# Side-chain swaps in a minibinder against a Thiomonas nitroreductase

A phenylalanine sits on a loop of the target, beside a largely nonpolar stretch of helix and strands. This site belongs to the NADH dehydrogenase/NAD(P)H nitroreductase of Thiomonas arsenitoxydans, and the binder is a 91-residue miniprotein.

Target sequence: MILPWRFVHVSDAGRQRLGEAFVQALLERDPDATAQQRSEARAKAARAPFLALAIARPHDDASPEIPPRERLVSLGCALQNMLLLAHAQGFGAGLVSGQAMESRALRDLFRLADNEQAVCFIAVGTVAKAKTSRVRPSPVDFVETL

Starting binder: DDFDFDFDDDDDFDFDFDDYGDPDERRKLIMYFFVQPDKLSDKQRIMALFLMALAVGSLKVLAKLLSPRSLKDLSREDRVELAREVIKEMQ

The predicted pose of the binder on its target:
Amino acid sequence: MILPWRFVHVSDAGRQRLGEAFVQALLERDPDATAQQRSEARAKAARAPFLALAIARPHDDASPEIPPRERLVSLGCALQNMLLLAHAQGFGAGLVSGQAMESRALRDLFRLADNEQAVCFIAVGTVAKAKTSRVRPSPVDFVETL
Amino acid sequence: DDFDFDFDDDDDFDFDFDDYGDPDERRKLIMYFFVQPDKLSDKQRIMALFLMALAVGSLKVLAKLLSPRSLKDLSREDRVELAREVIKEMQ
Repeated sequence: MILPWRFVHVSDAGRQRLGEAFVQALLERDPDATAQQRSEARAKAARAPFLALAIARPHDDASPEIPPRERLVSLGCALQNMLLLAHAQGFGAGLVSGQAMESRALRDLFRLADNEQAVCFIAVGTVAKAKTSRVRPSPVDFVETL
Repeated sequence: DDFDFDFDDDDDFDFDFDDYGDPDERRKLIMYFFVQPDKLSDKQRIMALFLMALAVGSLKVLAKLLSPRSLKDLSREDRVELAREVIKEMQ
């Protein structure tokens, strides 16, 4: 059975190829990107000691009984487990996405099949930089009773 | 505190997913994580967490991993047993 998602760990050797793919993704959406913008895009590939791409398979002919919505929720649960486990063990972790997720460059680099979509990267590292906390909504903003 | 490993040795555990298809290396990594975590580099510990986050569905196991103090309260024998439970779920 094919899982509704897969992950690709980006090795230290793979970081150079990822950086070039980020540059190409930038050029796809902005052919006039400056050298500084290209350098900044390349640098994103080197920022975290651990990096993996989460890939969804929202539609799968082999397991049609599982709706695409549930496949994405399953992926989100796996990602949340990693975030929580990393935190509990003293690491920093976060999900990183961006316009590159839809690029031809990333699709080619990660050999995404037609039924696959890059969703986000998960980045994990030692807490050498404090991460900015997100502002969270109050429960009254999103909880209703039937 | 001068131990055997240089961080440059982390390339030995810098596998893509195909490299982590070796079940003996996965079992070794998980066993060290629970029994001798001080022998692992930060990258190796992170890889262990990544593999477990993807494979472990048991809320009991996840709860123990979320509380490092709870792991310290376990005997070595209990940590070995927990590691074996995790390894079984990964297979």

Every structure and every swap's effect is inferred from computational prediction, and nothing is measured. The starting binder meets the site mainly through helix 2, with helix 3 alongside. Each step builds on the running best, and only improvements carry forward.

## 1. I46Q, A53E, L66Q

In helix 2, I46 rests on target F50, F91 and V124, and A53 on target N81 and M82. In helix 3, L66 meets target L84 and L85. Following these swaps, the binder is predicted to bind far less tightly. No reliable pose emerges. Burying polar groups against nonpolar surface is a likely cost, though no single swap can be blamed.

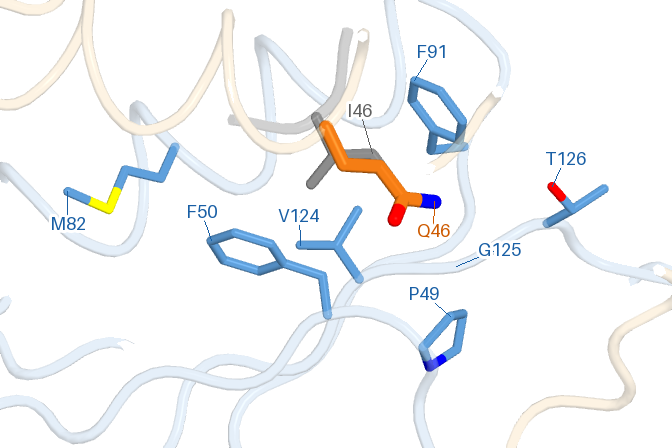
I46Q near target F50, F91 and V124, with the old side chain gray, the new one orange and target residues blue. The close-ups each come from a single predicted structure, whose polar contacts are dashed; the description keeps to bonds found in a majority of the models.

## 2. M47E

Binder M47, in helix 2, lies against target H9 and F50. Flag on M47E: possible no-op for predicted affinity. Glutamate keeps the contact with target F50 and loses H9, suggesting that this position can tolerate a charge. The starting design stands.

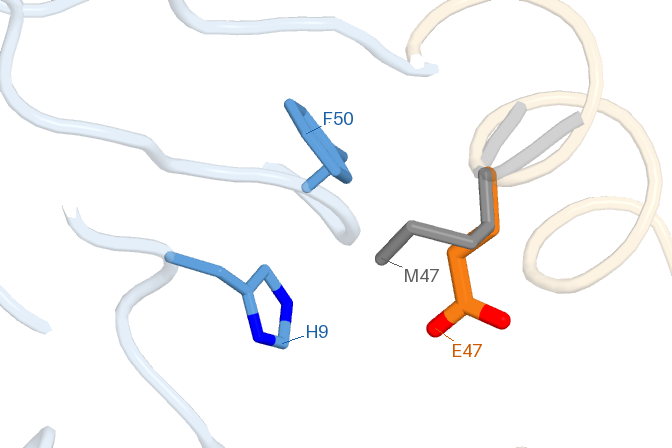
M47E beside target H9 and F50.

## 3. P68I

Binder P68 sits in a loop against target A88. After P68I, the binder is expected to gain affinity, and it becomes the running best. Isoleucine only grazes target A88 and Q89, and binder L65 loses its backbone hydrogen bond to Q89. These contacts do not explain the gain, although removing proline may relax the loop.

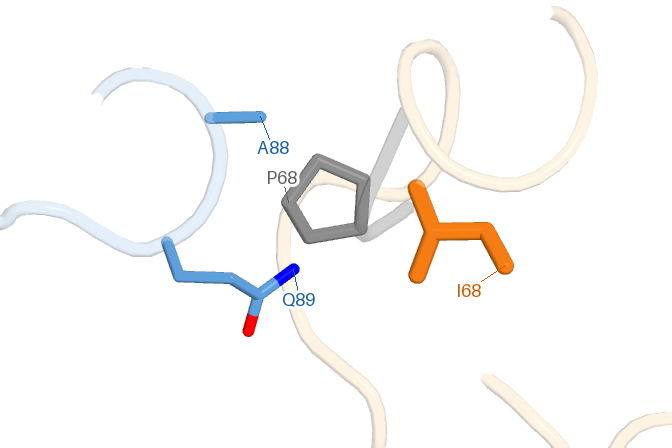
P68I beside target A88 and Q89.

## 4. Y20A

Binder loop residue Y20 brushes target H9. Judged against the running best, Y20A confers essentially no change in modelled binding and is dropped. Alanine makes no lasting contact, and binder M47 also loses target H9, so contact with this histidine seems to matter little.

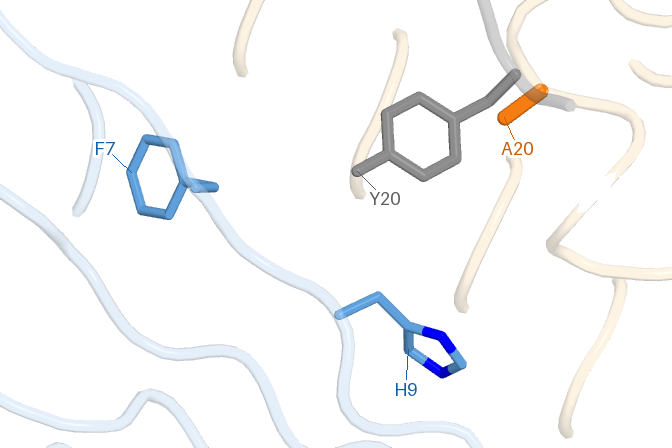
Y20A near target F7 and H9.

## 5. Y20S, F50L, A53N

Binder Y20 skims target H9. The binder's own F50, in helix 2, nestles among target F7, F50, A52 and M82, while A53 meets target N81 and M82. Following these swaps, the binder is predicted to bind less tightly.

Binder S20 has no stable contact, and L50 loses target A52. N53 keeps alanine's partners, adds target L85 and hydrogen-bonds to the backbone of target A78. Burying that amide may cost more than the bond repays, but its effect is not isolated.

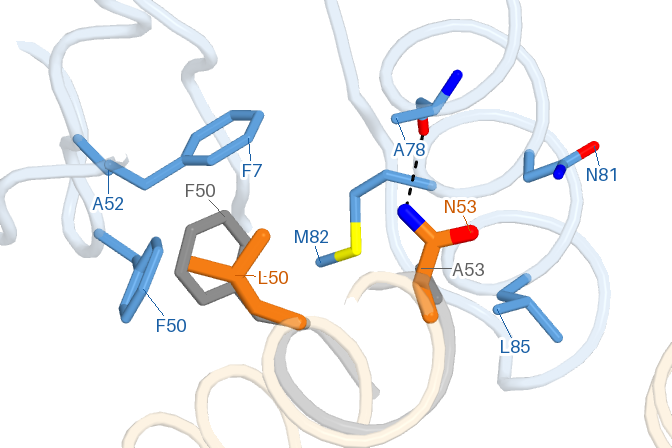
F50L and A53N among target F7, F50, A78, N81 and M82.

## 6. F17V, L49F, F50R

Binder loop residue F17 touches target H9. In helix 2, L49 contacts target M82, L85, Q89 and F91, and F50 contacts target F7, F50, A52 and M82. Flag on this trio: possible large affinity loss in the prediction. The binder cannot be placed with confidence. A buried charge at 50 and crowding at 49 are both plausible causes.

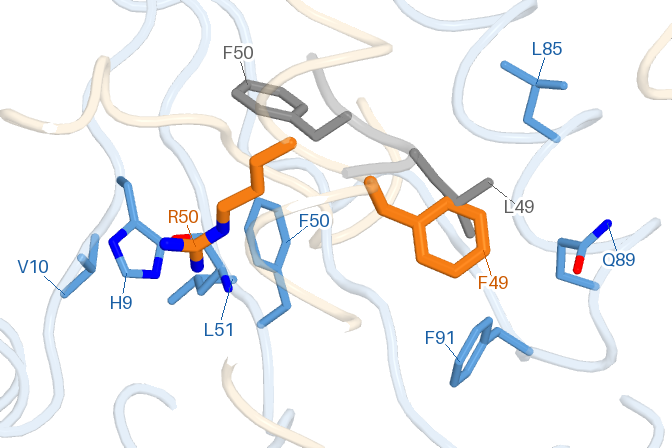
L49F and F50R, laid onto the earlier design's pose, near target H9, F50, L85 and F91.

## 7. L62M

In helix 3, binder L62 only just reaches target N81 and L85. After L62M, predicted affinity is about level with the running best. Methionine settles more fully against both residues, but this alone appears insufficient, and leucine stays.

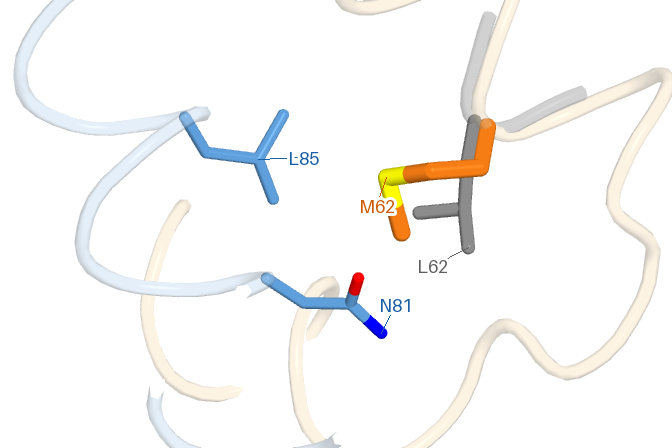
L62M beside target N81 and L85.

## 8. L54I

In the running best, L54 of helix 2 leans on target F7. Judged against that design, L54I leaves computed binding about the same. Isoleucine reaches target W5 as well as F7, yet the two similar side chains seem to serve equally here. The swap is set aside.

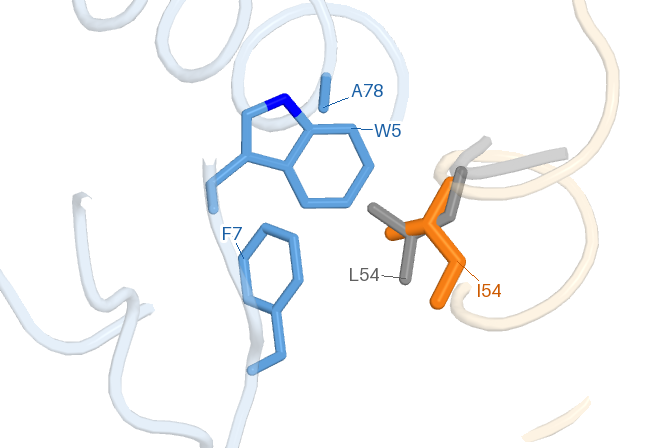
L54I near target W5, F7 and A78.

## 9. L62E

Binder L62 again starts in light contact with target N81 and L85. Following L62E, the binder is expected to hold the target less tightly. Glutamate hydrogen-bonds to target N81, while binder K43 and M47 lose target P49 and H9, respectively. Since methionine is tolerated, the likely penalty is a charge beside nonpolar surface.

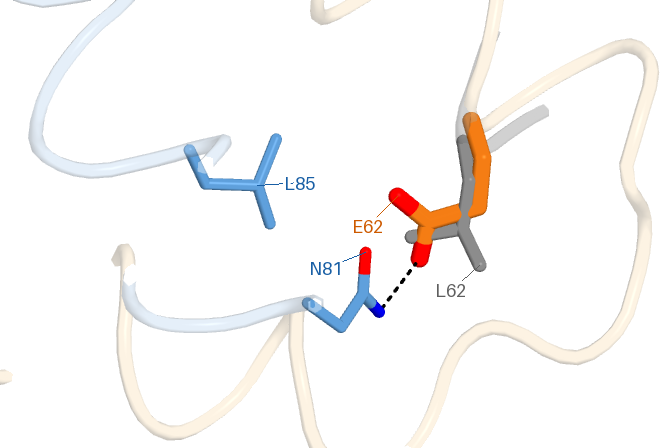
L62E beside target N81 and L85.

## 10. I46K

Binder I46 sits among target F50, F91 and V124. Flag on I46K: possible large loss of predicted affinity. Lysine touches the same residues plus target G125, but the binder shifts and its K43 loses target P49. This hydrophobic cluster probably cannot compensate a buried charge, a reading that also fits the polar I46Q in step 1.

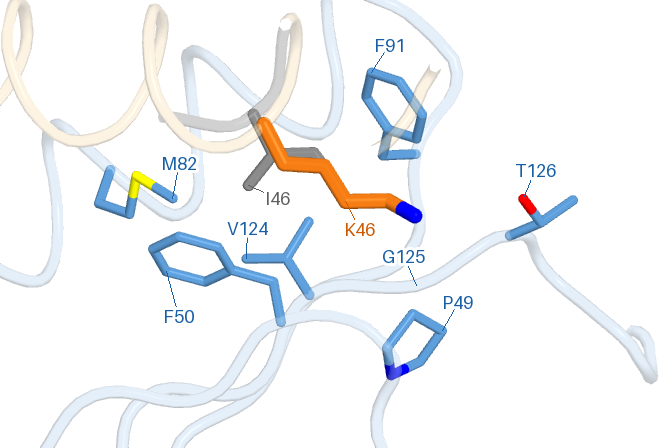
I46K among target F50, F91, V124 and G125.

## 11. L54I, V61L, L62M

Binder L54 rests on target F7. In helix 3, V61 has no lasting target contact and L62 grazes target N81 and L85. After these swaps, the binder shows a predicted gain in affinity, and all three carry forward.

I54 adds target W5, M62 fits against target N81 and L85, and L61 stays off the target. Binder L65 loses target L85. Since L54I and L62M are each neutral alone, small benefits may add up, or L61 may help seat helix 3.

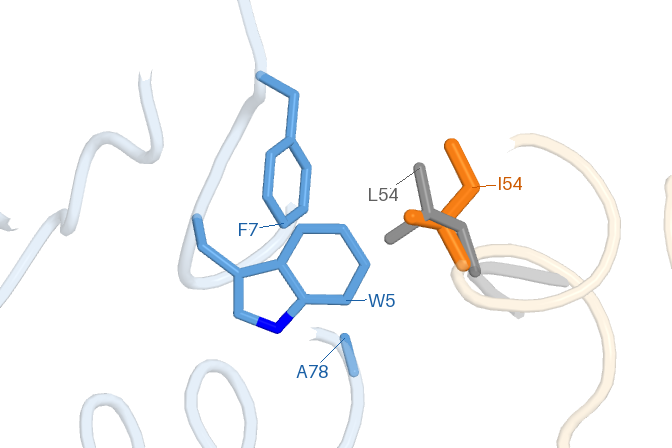
L54I with target W5, F7 and A78.

## 12. D9E, F50L, S75P

Binder D9 and S75 lie in loops without stable target contacts, and binder F50 now touches target F7, F50 and M82. Judged against the running best, the set confers no clear change in predicted binding and is dropped. E9 and P75 remain uninvolved, while L50 keeps target F7 and M82. Leucine seems adequate, which points toward A53N as the liability in step 5.

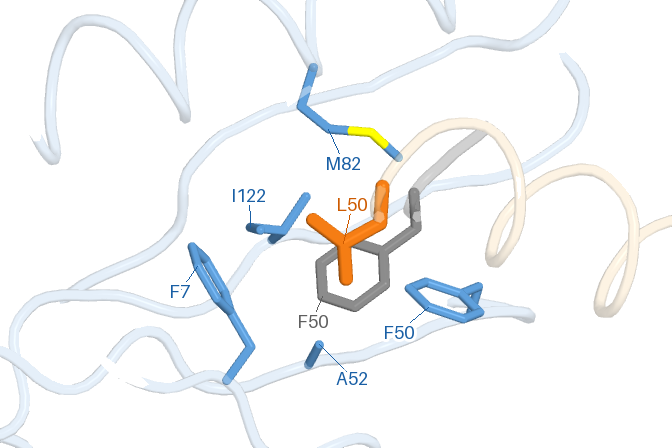
Binder F50L near target F7, F50 and M82.

## 13. M47N, F50V, A53V

Along helix 2, M47 meets target H9 and F50, binder F50 meets target F7, F50 and M82, and A53 meets target N81 and M82. Following these swaps, modelled binding is far weaker.

N47 only brushes target F50, which is also V50's sole remaining partner, and V53 adds target A78 and L85. The binder moves: its D42 gains target T126, while its Y20 and I54 lose target H9 and W5. Too little bulk at 50 and too much at 53 may unseat the helix.

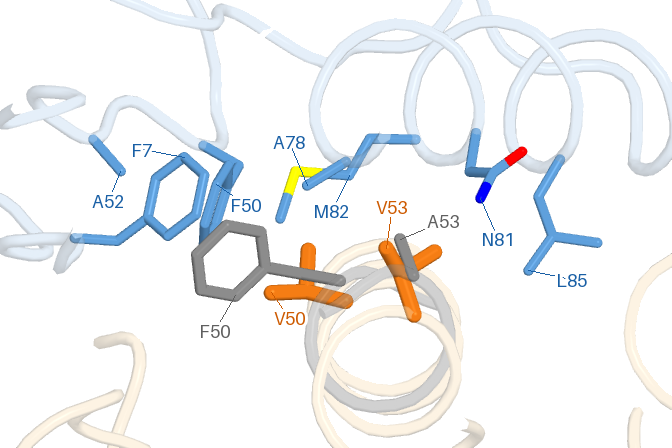
A53V and F50V among target F7, F50, A78, M82 and L85.

## 14. M47V, M62Q, L66F

Binder M47 contacts target H9 and F50, M62 contacts target N81 and L85, and L66 contacts target L84 and L85. Flag on this set: possible steep drop in computed affinity. The pose changes, V47 leaves the target, Q62 only skims target N81, and F66 adds N81 to leucine's partners. Lost nonpolar packing and a bulky ring could each contribute.

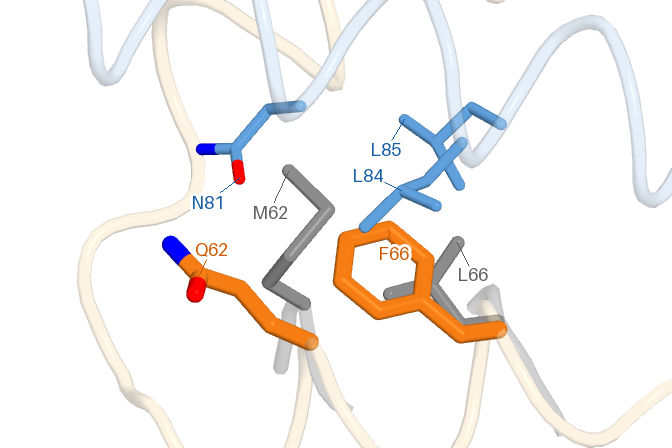
L66F and M62Q near target N81, L84 and L85.

## 15. R45F, M47L, F50W

In helix 2, R45 lies on target F91, M47 on target H9 and F50, and binder F50 on target F7, F50 and M82. After these swaps, predicted affinity falls far below the running best. There is no trustworthy pose to inspect. Tryptophan may overfill the space at 50, but the other swaps cannot be cleared.

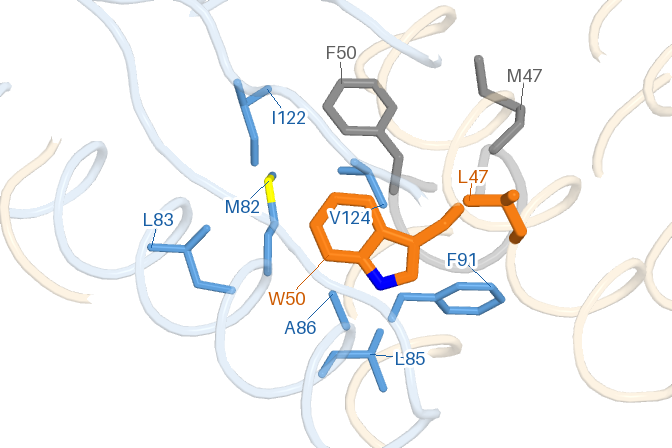
F50W and M47L with target M82, L85, F91 and V124.

## 16. S70N

Binder S70 is a loop residue without a persistent target contact. Judged against the running best, S70N confers about the same predicted binding, so serine stays. Asparagine finds no partner on the target either. Binder I68 gains a backbone hydrogen bond to target Q89, apparently worth little.

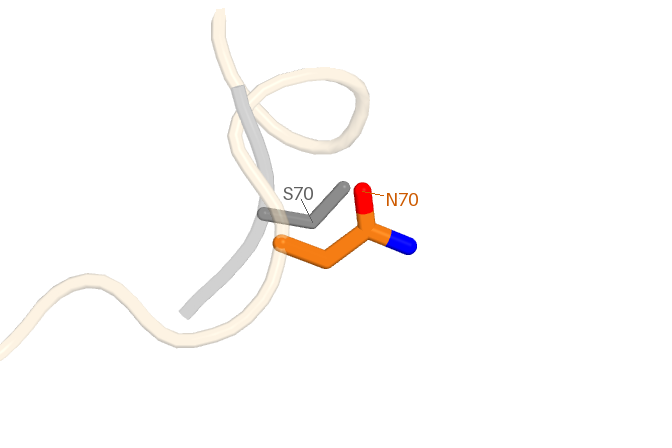
S70N, with no target residue close enough to draw.

## 17. Y20F, R45Y, L66F

Binder Y20 now rests on target H9, R45 on target F91, and L66 on target L84 and L85. Following these swaps, the binder is expected to bind far less tightly.

F20 loses contact, Y45 keeps target F91 and hydrogen-bonds to target Q89, and F66 adds target N81. Binder A53 and I68 gain backbone hydrogen bonds to target N81 and Q89, while binder F33 and D42 lose target Q89 and F91. These mixed changes do not explain the drop. L66F also appears in step 14, making it a suspect, though it is not isolated.

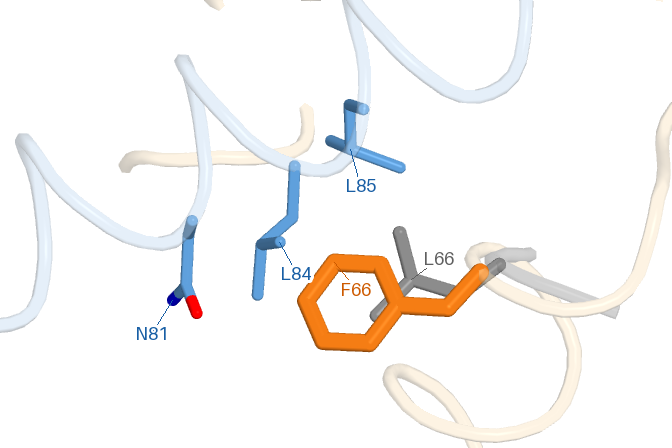
L66F beside target N81, L84 and L85.

## 18. P23L, F50L, L59P

Binder P23 in helix 1 and L59 in helix 3 make no sustained target contact, while binder F50 touches target F7, F50 and M82. Flag on these swaps: possible gain in predicted affinity. All three enter the running best.

L23 and P59 stay off the target, L50 keeps target F7 and M82, and binder Y20 loses target H9. The contacts offer no clear explanation. Because the F50L set in step 12 is neutral, the other two swaps may help by adjusting the binder's fold.

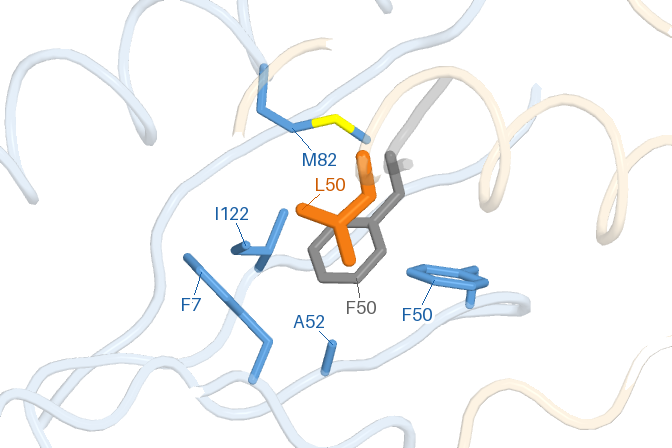
Binder F50L among target F7, F50, A52, M82 and I122.

## 19. R26Q

Binder R26, in helix 1, has no regular partner on the target. After R26Q, the binder shows predicted parity with the running best, and arginine stays. The pose shifts, but glutamine also makes no lasting contact, which may explain the indifference.

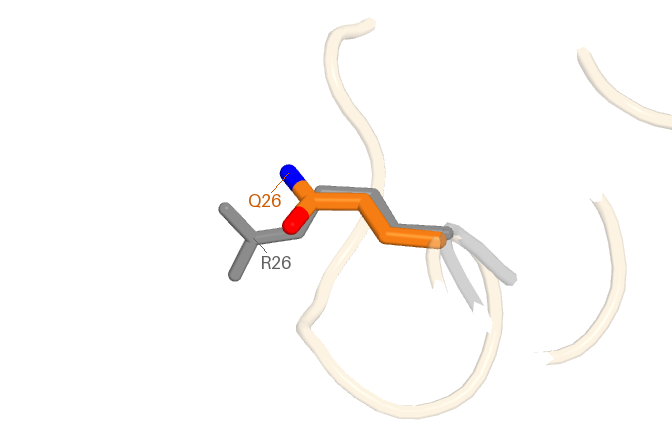
R26Q, with no target residue near enough to show.

## What the target wants

The overall best design comes from step 18 and carries P23L, F50L, L54I, L59P, V61L, L62M and P68I. Its predicted binding is far better than the starting design's, and its interface is modelled with confidence.

Final binder: DDFDFDFDDDDDFDFDFDDYGDLDERRKLIMYFFVQPDKLSDKQRIMALLLMAIAVGSPKLMAKLLSIRSLKDLSREDRVELAREVIKEMQ

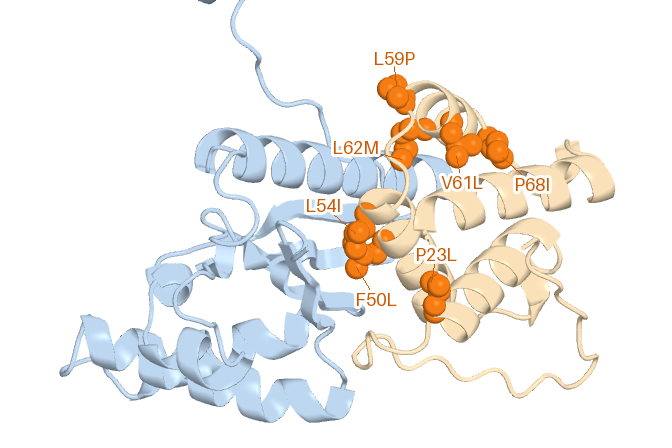
The final complex, with the target pale blue, the binder pale orange and side chains that differ from the start as orange spheres.

The predictions favor a nonpolar face on binder helix 2. The clearest case is I46, against target F50, F91 and V124. Beside it, L49 covers target M82, L85, Q89 and F91, leucine or phenylalanine at 50 meets target F7 and M82, and a small alanine at 53 fits against target N81 and M82. Binder I54 reaches target W5 and F7, while M62 and L66 cover target N81, L84 and L85. Binder K43 retains a salt bridge to target D12, whose value is untested, and position 47 tolerates glutamate.

The predictions disfavor lysine at binder position 46 and glutamate at 62. On the weaker evidence of combined swaps, they also disfavor larger residues at 53, valine, arginine or tryptophan at 50, and glutamine or phenylalanine at 66. Extra hydrogen bonds bring no predicted gain here. The favored designs preserve well-fitted hydrophobic packing, with further gains possibly coming from the loops and helices that hold it in place.